# Side-chain swaps in a minibinder against a DUF4468 domain-containing protein

The target is a DUF4468 domain-containing protein from Ignavibacteria.

Target sequence: MKTFFSLFFFATLAFAQSENWIPVYSDEDKSAYINVTGLNAYQEGDIFVWIQEEYSNALQMEEIDEKIYKVKSYYMISKELKRYSLLDVIYYDEDSNVVKSYSYEHKYDKPEFKYSSPILKNTDMEKILAKCLEVIGNTKP

Starting minibinder: DEERRLLEREIKIIVKYLDEMLDELEQASGDGSRTKKAFLSRMIHVFKRELKRLREELRRRER

The two are predicted to dock like this:
Amino acid sequence: MKTFFSLFFFATLAFAQSENWIPVYSDEDKSAYINVTGLNAYQEGDIFVWIQEEYSNALQMEEIDEKIYKVKSYYMISKELKRYSLLDVIYYDEDSNVVKSYSYEHKYDKPEFKYSSPILKNTDMEKILAKCLEVIGNTKP
Amino acid sequence: DEERRLLEREIKIIVKYLDEMLDELEQASGDGSRTKKAFLSRMIHVFKRELKRLREELRRRER
């Protein structure tokens, strides 16, 4: 009895850990969320986070024929440098079916190229970083 | 006034990154470049949206 109960309990916890989205911002075009599951275990170094964006109107991408209404993006963020890189992206249609997914190879052999994009003030990525730091700060003893 | 100068500098930075990515997208060719084109297209979209927001904020401050 005890062994069976413990196994069932572990399976329930695994499902809970995979999906924990909190809102970051919304505007007339989209709503953005971060998945906090990985952030709760953060200790130091780069921040790795999934971001979900839900669009009010179809997003048109030159390389994708289908209409896109949701995008999940996996980012590597340096809070010290205020820079980031996009690692993975998943595009979804209106019914939440995966349309395309991409994993991007980044060259990490030179530090100045590890983070391709800046995080500027008054931008969406600044809001995302701030929310990540808020979550990380709330979970540290 | 300081906030306005910050916005102007940030707009210049984003425009520079957009110009570089658009050039790189134009130069991308062949089948081996499909993932690179998709990466550039995504980042160009992100930066265009950020540029639009910064320009709107700058216009508000000119009043």
């Amino acid at each position: 009895m005890k062994t069976f109960f413990s196994l069932f309990f572990f399976a329930t916890l695994a499902f809970a850990q995979s999906e924990n989205w909190i809102p970051v911002y919304s505007d007339e075009d989209k709503s953005a969320y971060i998945n906090v599951t990985g952030l709760n275990a953060y200790q130091e170094g780069d921040i790795f986070v999934w971001i979900q964006e839900e669009y009010s109107n179809a997003l048109q991408m030159e390389e994708i024929d289908e209409k896109i209404y949701k995008v999940k993006s996996y980012y590597m963020i340096s809070k010290e440098l205020k820079r980031y890189s996009l690692l993975d992206v998943i595009y979804y249609d209106e019914d939440s079916n995966v349309v395309k997914s991409y994993s991007y190879e980044h060259k990490y052999d030179k530090p100045e190229f590890k983070y391709s994009s800046p995080i500027l003030k008054n931008t969406d990525m600044e809001k995302i970083l701030a929310k990540c730091l808020e979550v990380i700060g709330n979970t540290k003893p | 006034d300081e906030e306005r100068r910050l916005l102007e500098r940030e707009i210049k930075i984003i425009v520079k990154y957009l110009d570089e990515m658009l050039d790189e997208l134009e130069q991308a060719s062949g089948d081996g470049s499909r993932t690179k084109k998709a990466f550039l297209s995504r980042m160009i979209h992100v930066f265009k949206r950020e540029l639009k927001r910064l320009r709107e904020e700058l216009r508000r401050r000119e009043r």

Every structure and effect on binding below is a computed estimate, presumably reasonable but never measured.

## F39I

For the F39I variant, the interface is predicted to bind far better than in the starting design. On the binder's second helix, Phe39 lies against target Leu86 and Tyr104. Isoleucine keeps both and adds target Asp88, while binder Thr35 settles against target Tyr102 and Ser103. The smaller, branched side chain probably lets this stretch of helix seat better. This variant becomes the template, the design on which further swaps are made.

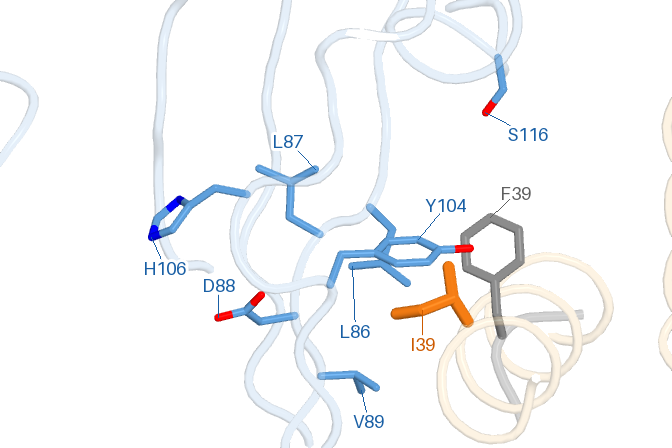
F39I, with the old side chain gray, the new one orange and target residues, including Leu86, Asp88 and Tyr104, blue. Only one of the repeated predictions is pictured each time, with dashes for its possible hydrogen bonds; only those that persist from model to model count as bonds in the text.

## A38G+S41R

Predicted binding of A38G+S41R is stronger than the template's. Binder Gly38 gives up most of alanine's contact with target Tyr102, while Arg41 rests against target Glu63, which serine only grazed. A long, positive side chain plausibly suits that acidic loop, but neither swap is tested alone. Both join the template.

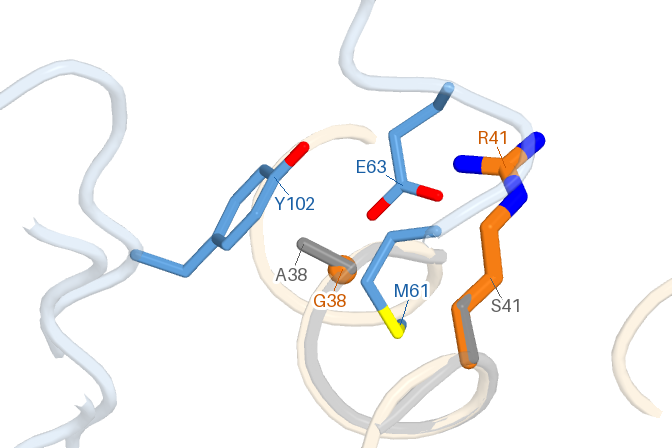
A38G+S41R beside target Met61, Glu63 and Tyr102.

## E10P+R49L

In E10P+R49L, modelled recognition of the target is far poorer. Binder Glu10 loses its hydrogen bond to the target's Lys121 backbone, Arg49 loses its salt bridges to target Asp27, Asp29 and Asp124, and the binder docks differently. Proline may distort the first helix, though the pair cannot separate the causes.

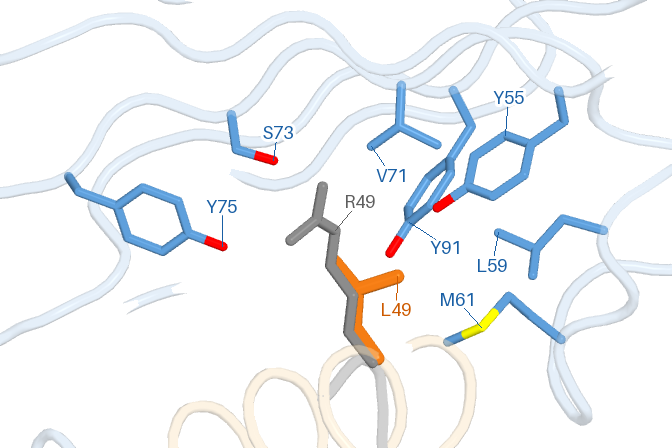
R49L near target Leu59, Met61 and Val71, with the old binder laid onto the new pose.

## R34D+T35I

With R34D+T35I, the interface is expected to bind much as the template's does. Binder Asp34 removes a positive charge near target Lys100, and Ile35 keeps target Ser103 and Tyr104 but lets go of Tyr102. The effects may be small or may cancel, and neither swap is kept.

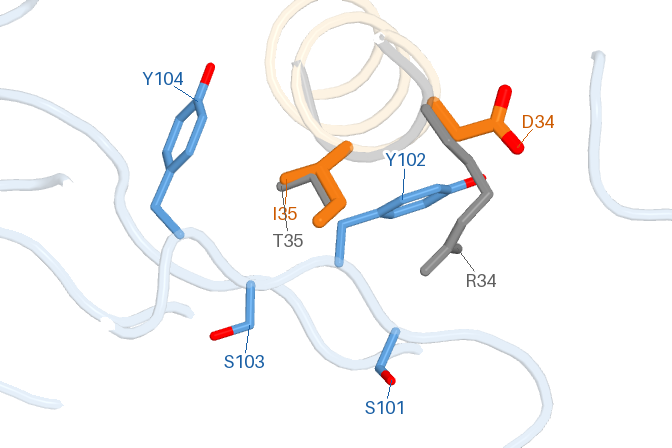
R34D+T35I alongside target Tyr102, Ser103 and Tyr104.

## L6D+R49K

Computed binding of L6D+R49K is on par with the template's. Binder Asp6 only brushes target Lys121, where leucine packed, and Lys49 loses arginine's salt bridges while staying near target Lys30. Those contacts appear dispensable, and the template stands.

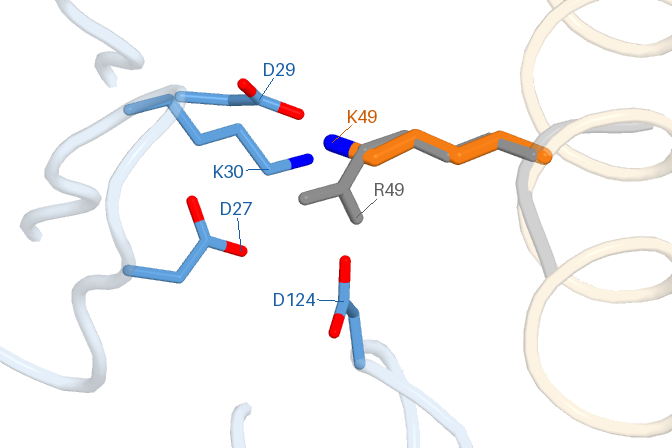
R49K among target Asp27, Asp29, Lys30 and Asp124.

## L6F+R49Q

In L6F+R49Q, predicted recognition is essentially unchanged. Binder Phe6 takes over leucine's contact with target Lys121, and Gln49 finds no lasting partner. Arg49's salt bridges may be worth little because they compete with water and sit beside the target's positive Lys30. Neither swap is carried forward.

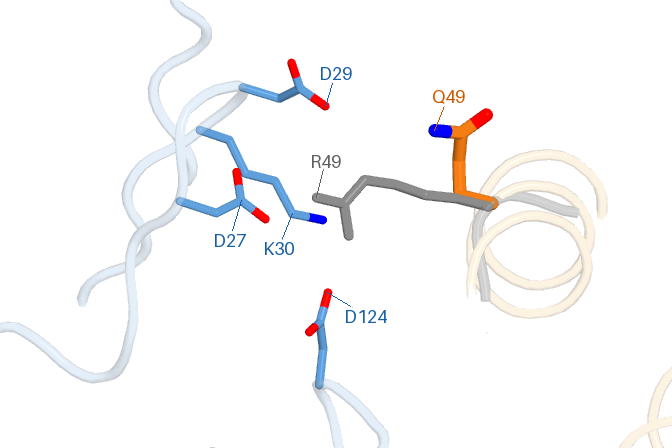
R49Q with target Asp27, Asp29, Lys30 and Asp124.

## E50Y+L54H

For E50Y+L54H, the modelled interface binds about as well as the template's. Binder Tyr50 preserves glutamate's contact with target Thr123 and its hydrogen bond to the Asp124 backbone, without the charge repulsion. Binder His54 adds a hydrogen bond to the target's Lys121 backbone. The contacts do not explain the lack of gain, and the template stays.

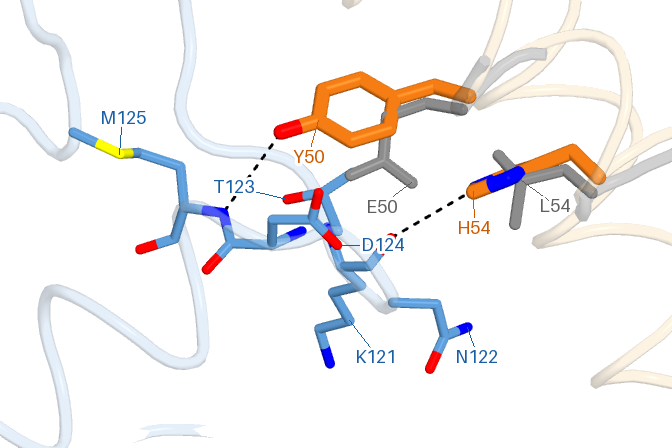
E50Y+L54H beside target Lys121, Asn122, Thr123 and Asp124.

## K36L+E50L

Binding of K36L+E50L is predicted to be far weaker than the template's. The variant cannot be placed reliably, so its contacts are unknown. In the template, binder Lys36 hardly reaches target Tyr104, whereas Glu50 makes a hydrogen bond that a leucine side chain cannot. That makes E50L the likelier cause.

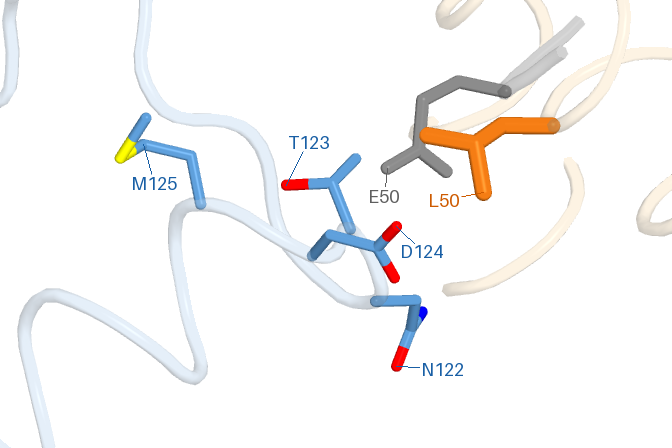
E50L near target Thr123 and Asp124, with the variant laid onto the template's pose.

## R49K

With R49K alone, computed recognition is intact but no better. Binder Lys49 keeps only the salt bridge to target Asp29, and binder Arg53 loses its bridge to target Asp124. This charged network again seems to contribute little, and the template keeps arginine.

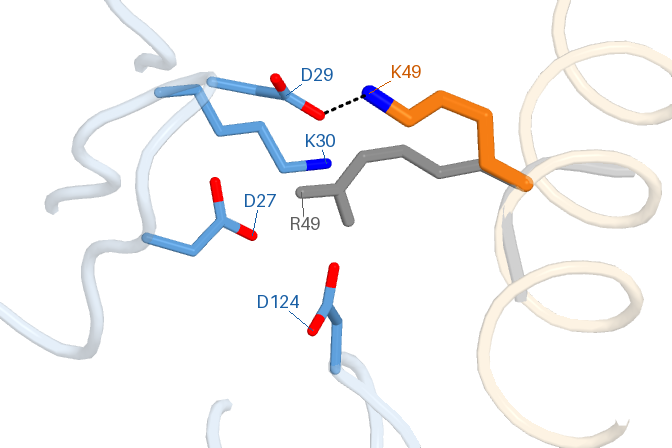
R49K and the surrounding target Asp27, Asp29, Lys30 and Asp124.

## Y17L+D23N

For Y17L+D23N, the interface is predicted to bind much as before. Binder Leu17 still covers target Pro118 but lacks tyrosine's hydrogen bond to target Arg83, which suggests that bond is optional. Binder position 23 has no stable target contact with either residue. Neither swap is adopted.

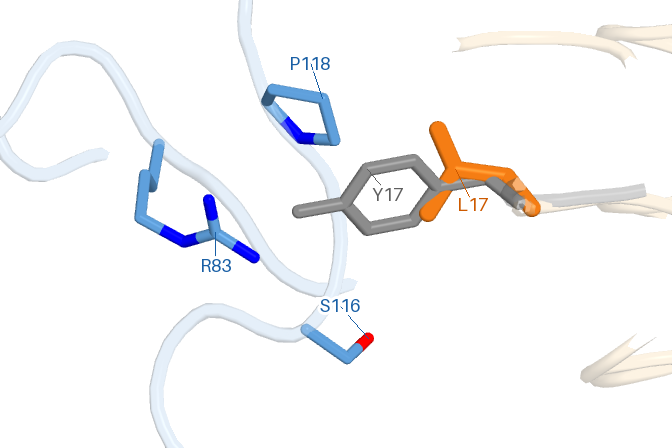
Y17L beside target Arg83, Ser116 and Pro118.

## R41L

Modelled binding of R41L roughly matches the template's. Binder Leu41 lies against target Glu62 as well as arginine's partner, Glu63. A positive charge is therefore apparently unnecessary here, and reaching the loop may be enough. Arg41 stays.

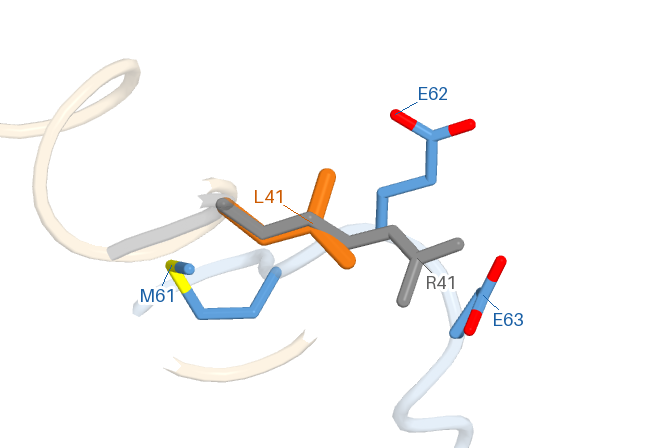
R41L next to target Met61, Glu62 and Glu63.

## F47V+E50L

In F47V+E50L, predicted recognition is far poorer, and no trustworthy docking emerges. Valine shortens binder Phe47, which lay against target Ser117, and leucine again removes the polar group at binder position 50. Sharing E50L with K36L+E50L strengthens the case against that swap, although F47V may also hurt.

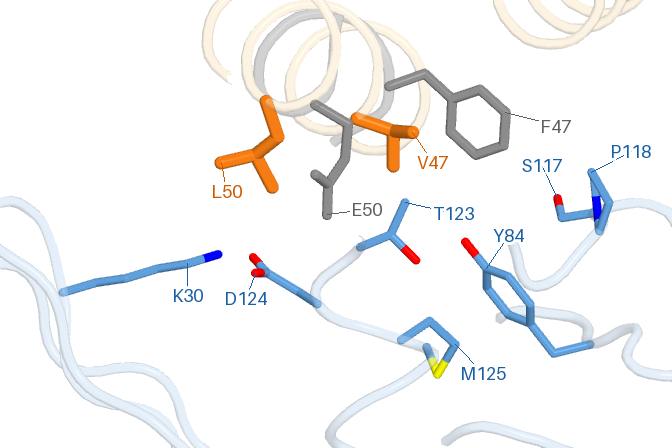
F47V+E50L near target Ser117, Pro118, Thr123 and Asp124, with the variant laid onto the template's pose.

## R49E+R53K

With R49E+R53K, the interface is expected to bind about the same. Binder Glu49 makes no persistent contact, while Lys53 keeps arginine's salt bridge to target Asp124 and adds target Asp27. Lysine may compensate, but position 49 has tolerated losing its bridges before. The template is unchanged.

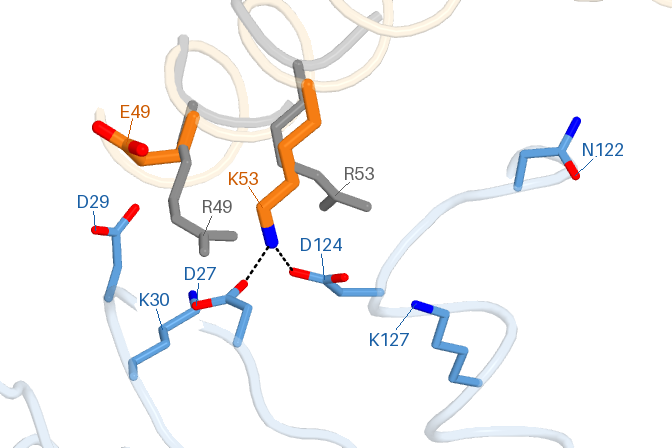
R49E+R53K among target Asp27, Lys30, Asp124 and Lys127.

## E10P+R49H

Computed binding of E10P+R49H is far weaker than the template's. The binder shifts, putting Pro10 on target Pro118 and His49 against target Leu86, Val89 and Tyr91, away from their former partners. Since position 49 accepts lysine, glutamine and glutamate, the likelier culprit is proline, which lacks the amide hydrogen a helix needs.

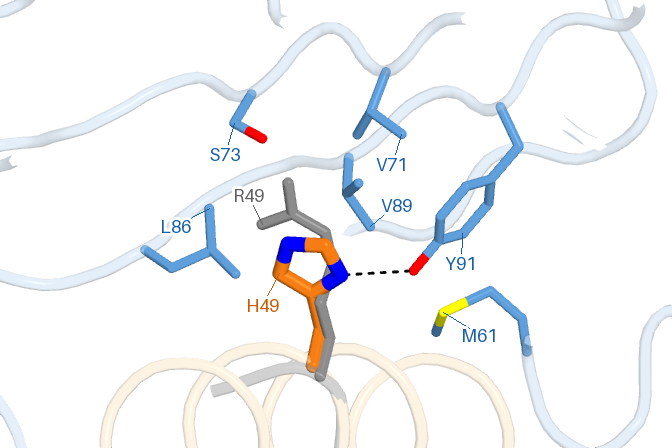
R49H near target Leu86, Val89 and Tyr91, with the old binder laid onto the new pose.

## R34Y

In R34Y, modelled recognition holds level. Binder Tyr34 trades arginine's proximity to target Lys100 for packing against Tyr102, and binder Thr35 gains a hydrogen bond to the target's Ser103 backbone. These favorable-looking contacts leave the flat result unexplained, and the swap is not kept.

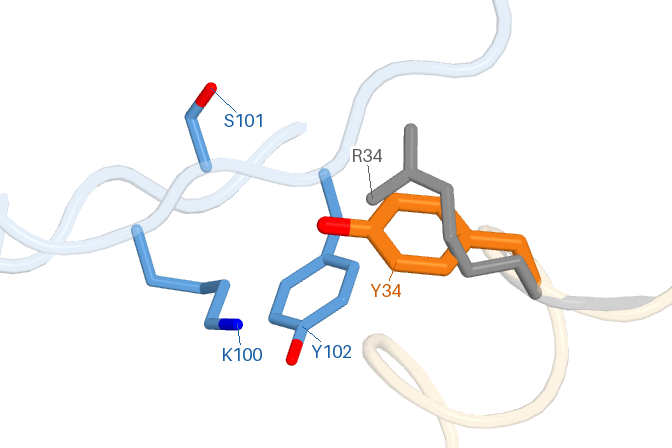
R34Y alongside target Lys100, Ser101 and Tyr102.

## I39F

For I39F, the interface is predicted to bind worse. The restored binder Phe39 touches more of the target than isoleucine does, adding Leu87, Val89 and Ser103, but binder Thr35 loses target Tyr102, Ser103 and Tyr104. This mirrors F39I and suggests that the ring props the neighboring helical turn off the surface. Ile39 stays.

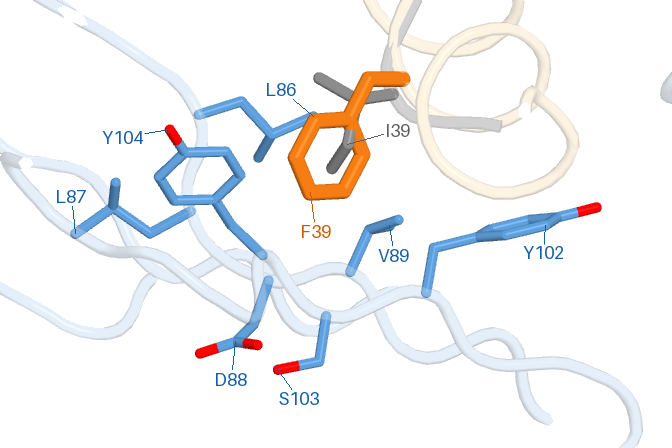
I39F with target Leu86, Asp88, Val89, Tyr102 and Tyr104.

## E10D+R34E

Predicted binding of E10D+R34E is comparable to the template's. The shorter binder Asp10 loses the hydrogen bond to the target's Lys121 backbone, and Glu34 only skims target Tyr102. Neither is kept, but the result suggests that the proline variants suffer from more than the loss of that bond.

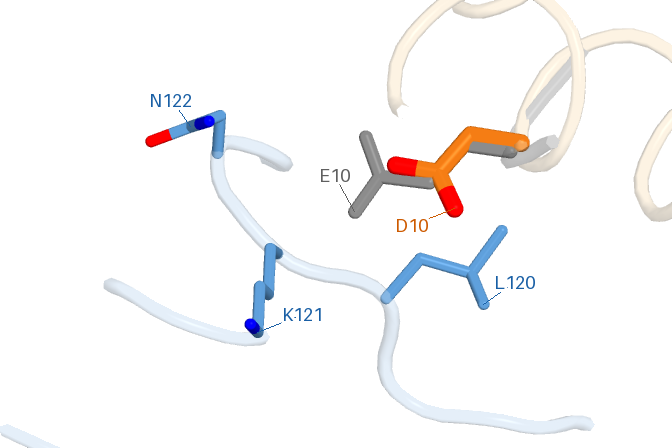
E10D beside target Leu120, Lys121 and Asn122.

## T35N+R42W

In T35N+R42W, computed recognition is better. Binder Arg42 had a salt bridge to target Glu53 and a hydrogen bond to Tyr55, but sat near target Lys30. Trp42 gives these up, keeps target Leu86, Val89 and Tyr91, adds Met61 and Val71, and hydrogen-bonds to Tyr75. An indole seems well suited to this largely hydrophobic patch with a hydroxyl at hand.

Binder Asn35 meanwhile trades threonine's packing against target Tyr102 and Tyr104 for a hydrogen bond to the Ser103 backbone, and binder Arg49 picks up target Glu53. The credit cannot be divided, and both swaps enter the template.

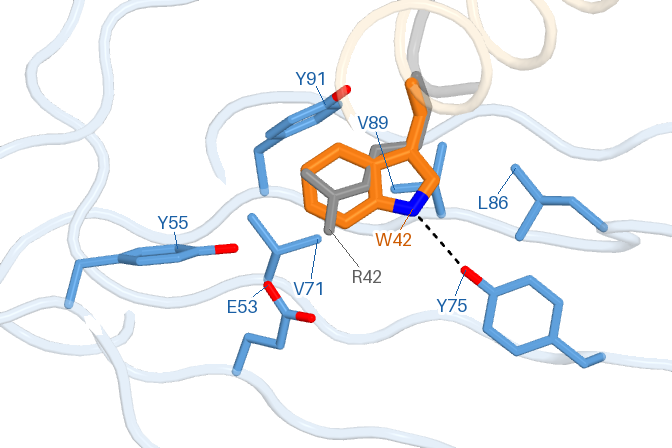
R42W among target Glu53, Tyr55, Val71, Tyr75, Leu86, Val89 and Tyr91.

## E20R+K36R

For E20R+K36R, the modelled interface binds about as well as the new template's. Binder position 20 engages the target neither before nor after, and Arg36 gains a contact with target Tyr104 that is probably too peripheral to matter. Neither swap is kept.

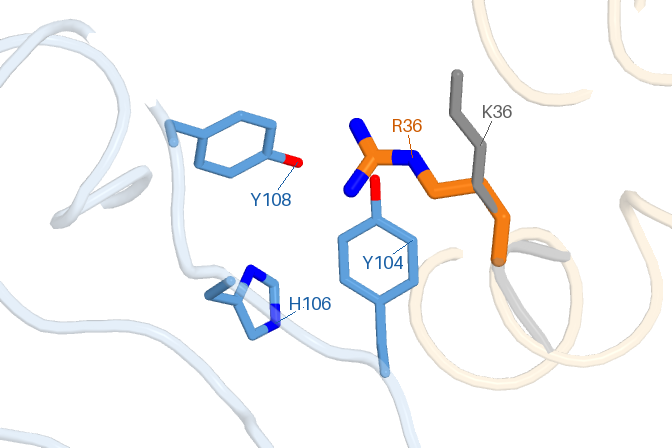
K36R near target Tyr104, His106 and Tyr108.

## The resulting design

The best design overall carries T35N+A38G+F39I+S41R+R42W. It is predicted to bind far better than the starting design, with a confidently modelled interface.

Final sequence: DEERRLLEREIKIIVKYLDEMLDELEQASGDGSRNKKGILRWMIHVFKRELKRLREELRRRER

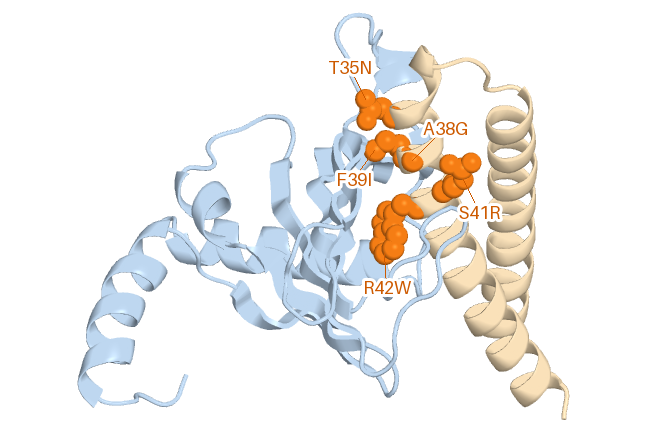
The whole final complex, with the target pale blue, the binder pale orange and side chains that differ from the start as orange spheres.

## What this target wants from a binder

The predictions favor a second helix that lays Ile39, Trp42 and Met43 around target Leu86. Position 39 gives the clearest lesson: compact, branched isoleucine beats phenylalanine in both directions, even when the ring touches more. A large aromatic hydrogen-bond donor at 42 is favored together with asparagine at 35, as is glycine at 38 together with arginine at 41, where leucine serves equally.

At binder position 50, the predictions accept glutamate or tyrosine, both able to hydrogen-bond to the target's Asp124 backbone. Binder Phe47 is best retained against target Ser117. On the first helix, Ile13 and Ile14 cover target Leu120, though, like Met43, they are never varied, and either tyrosine or leucine at 17 covers target Pro118.

The predictions argue against phenylalanine at binder position 39 and, from paired swaps only, against proline at 10 and leucine at 50. Adjusting charges at binder positions 34, 49 and 53 brings no predicted gain, so the fit of the hydrophobic center looks more important than the salt bridges around it.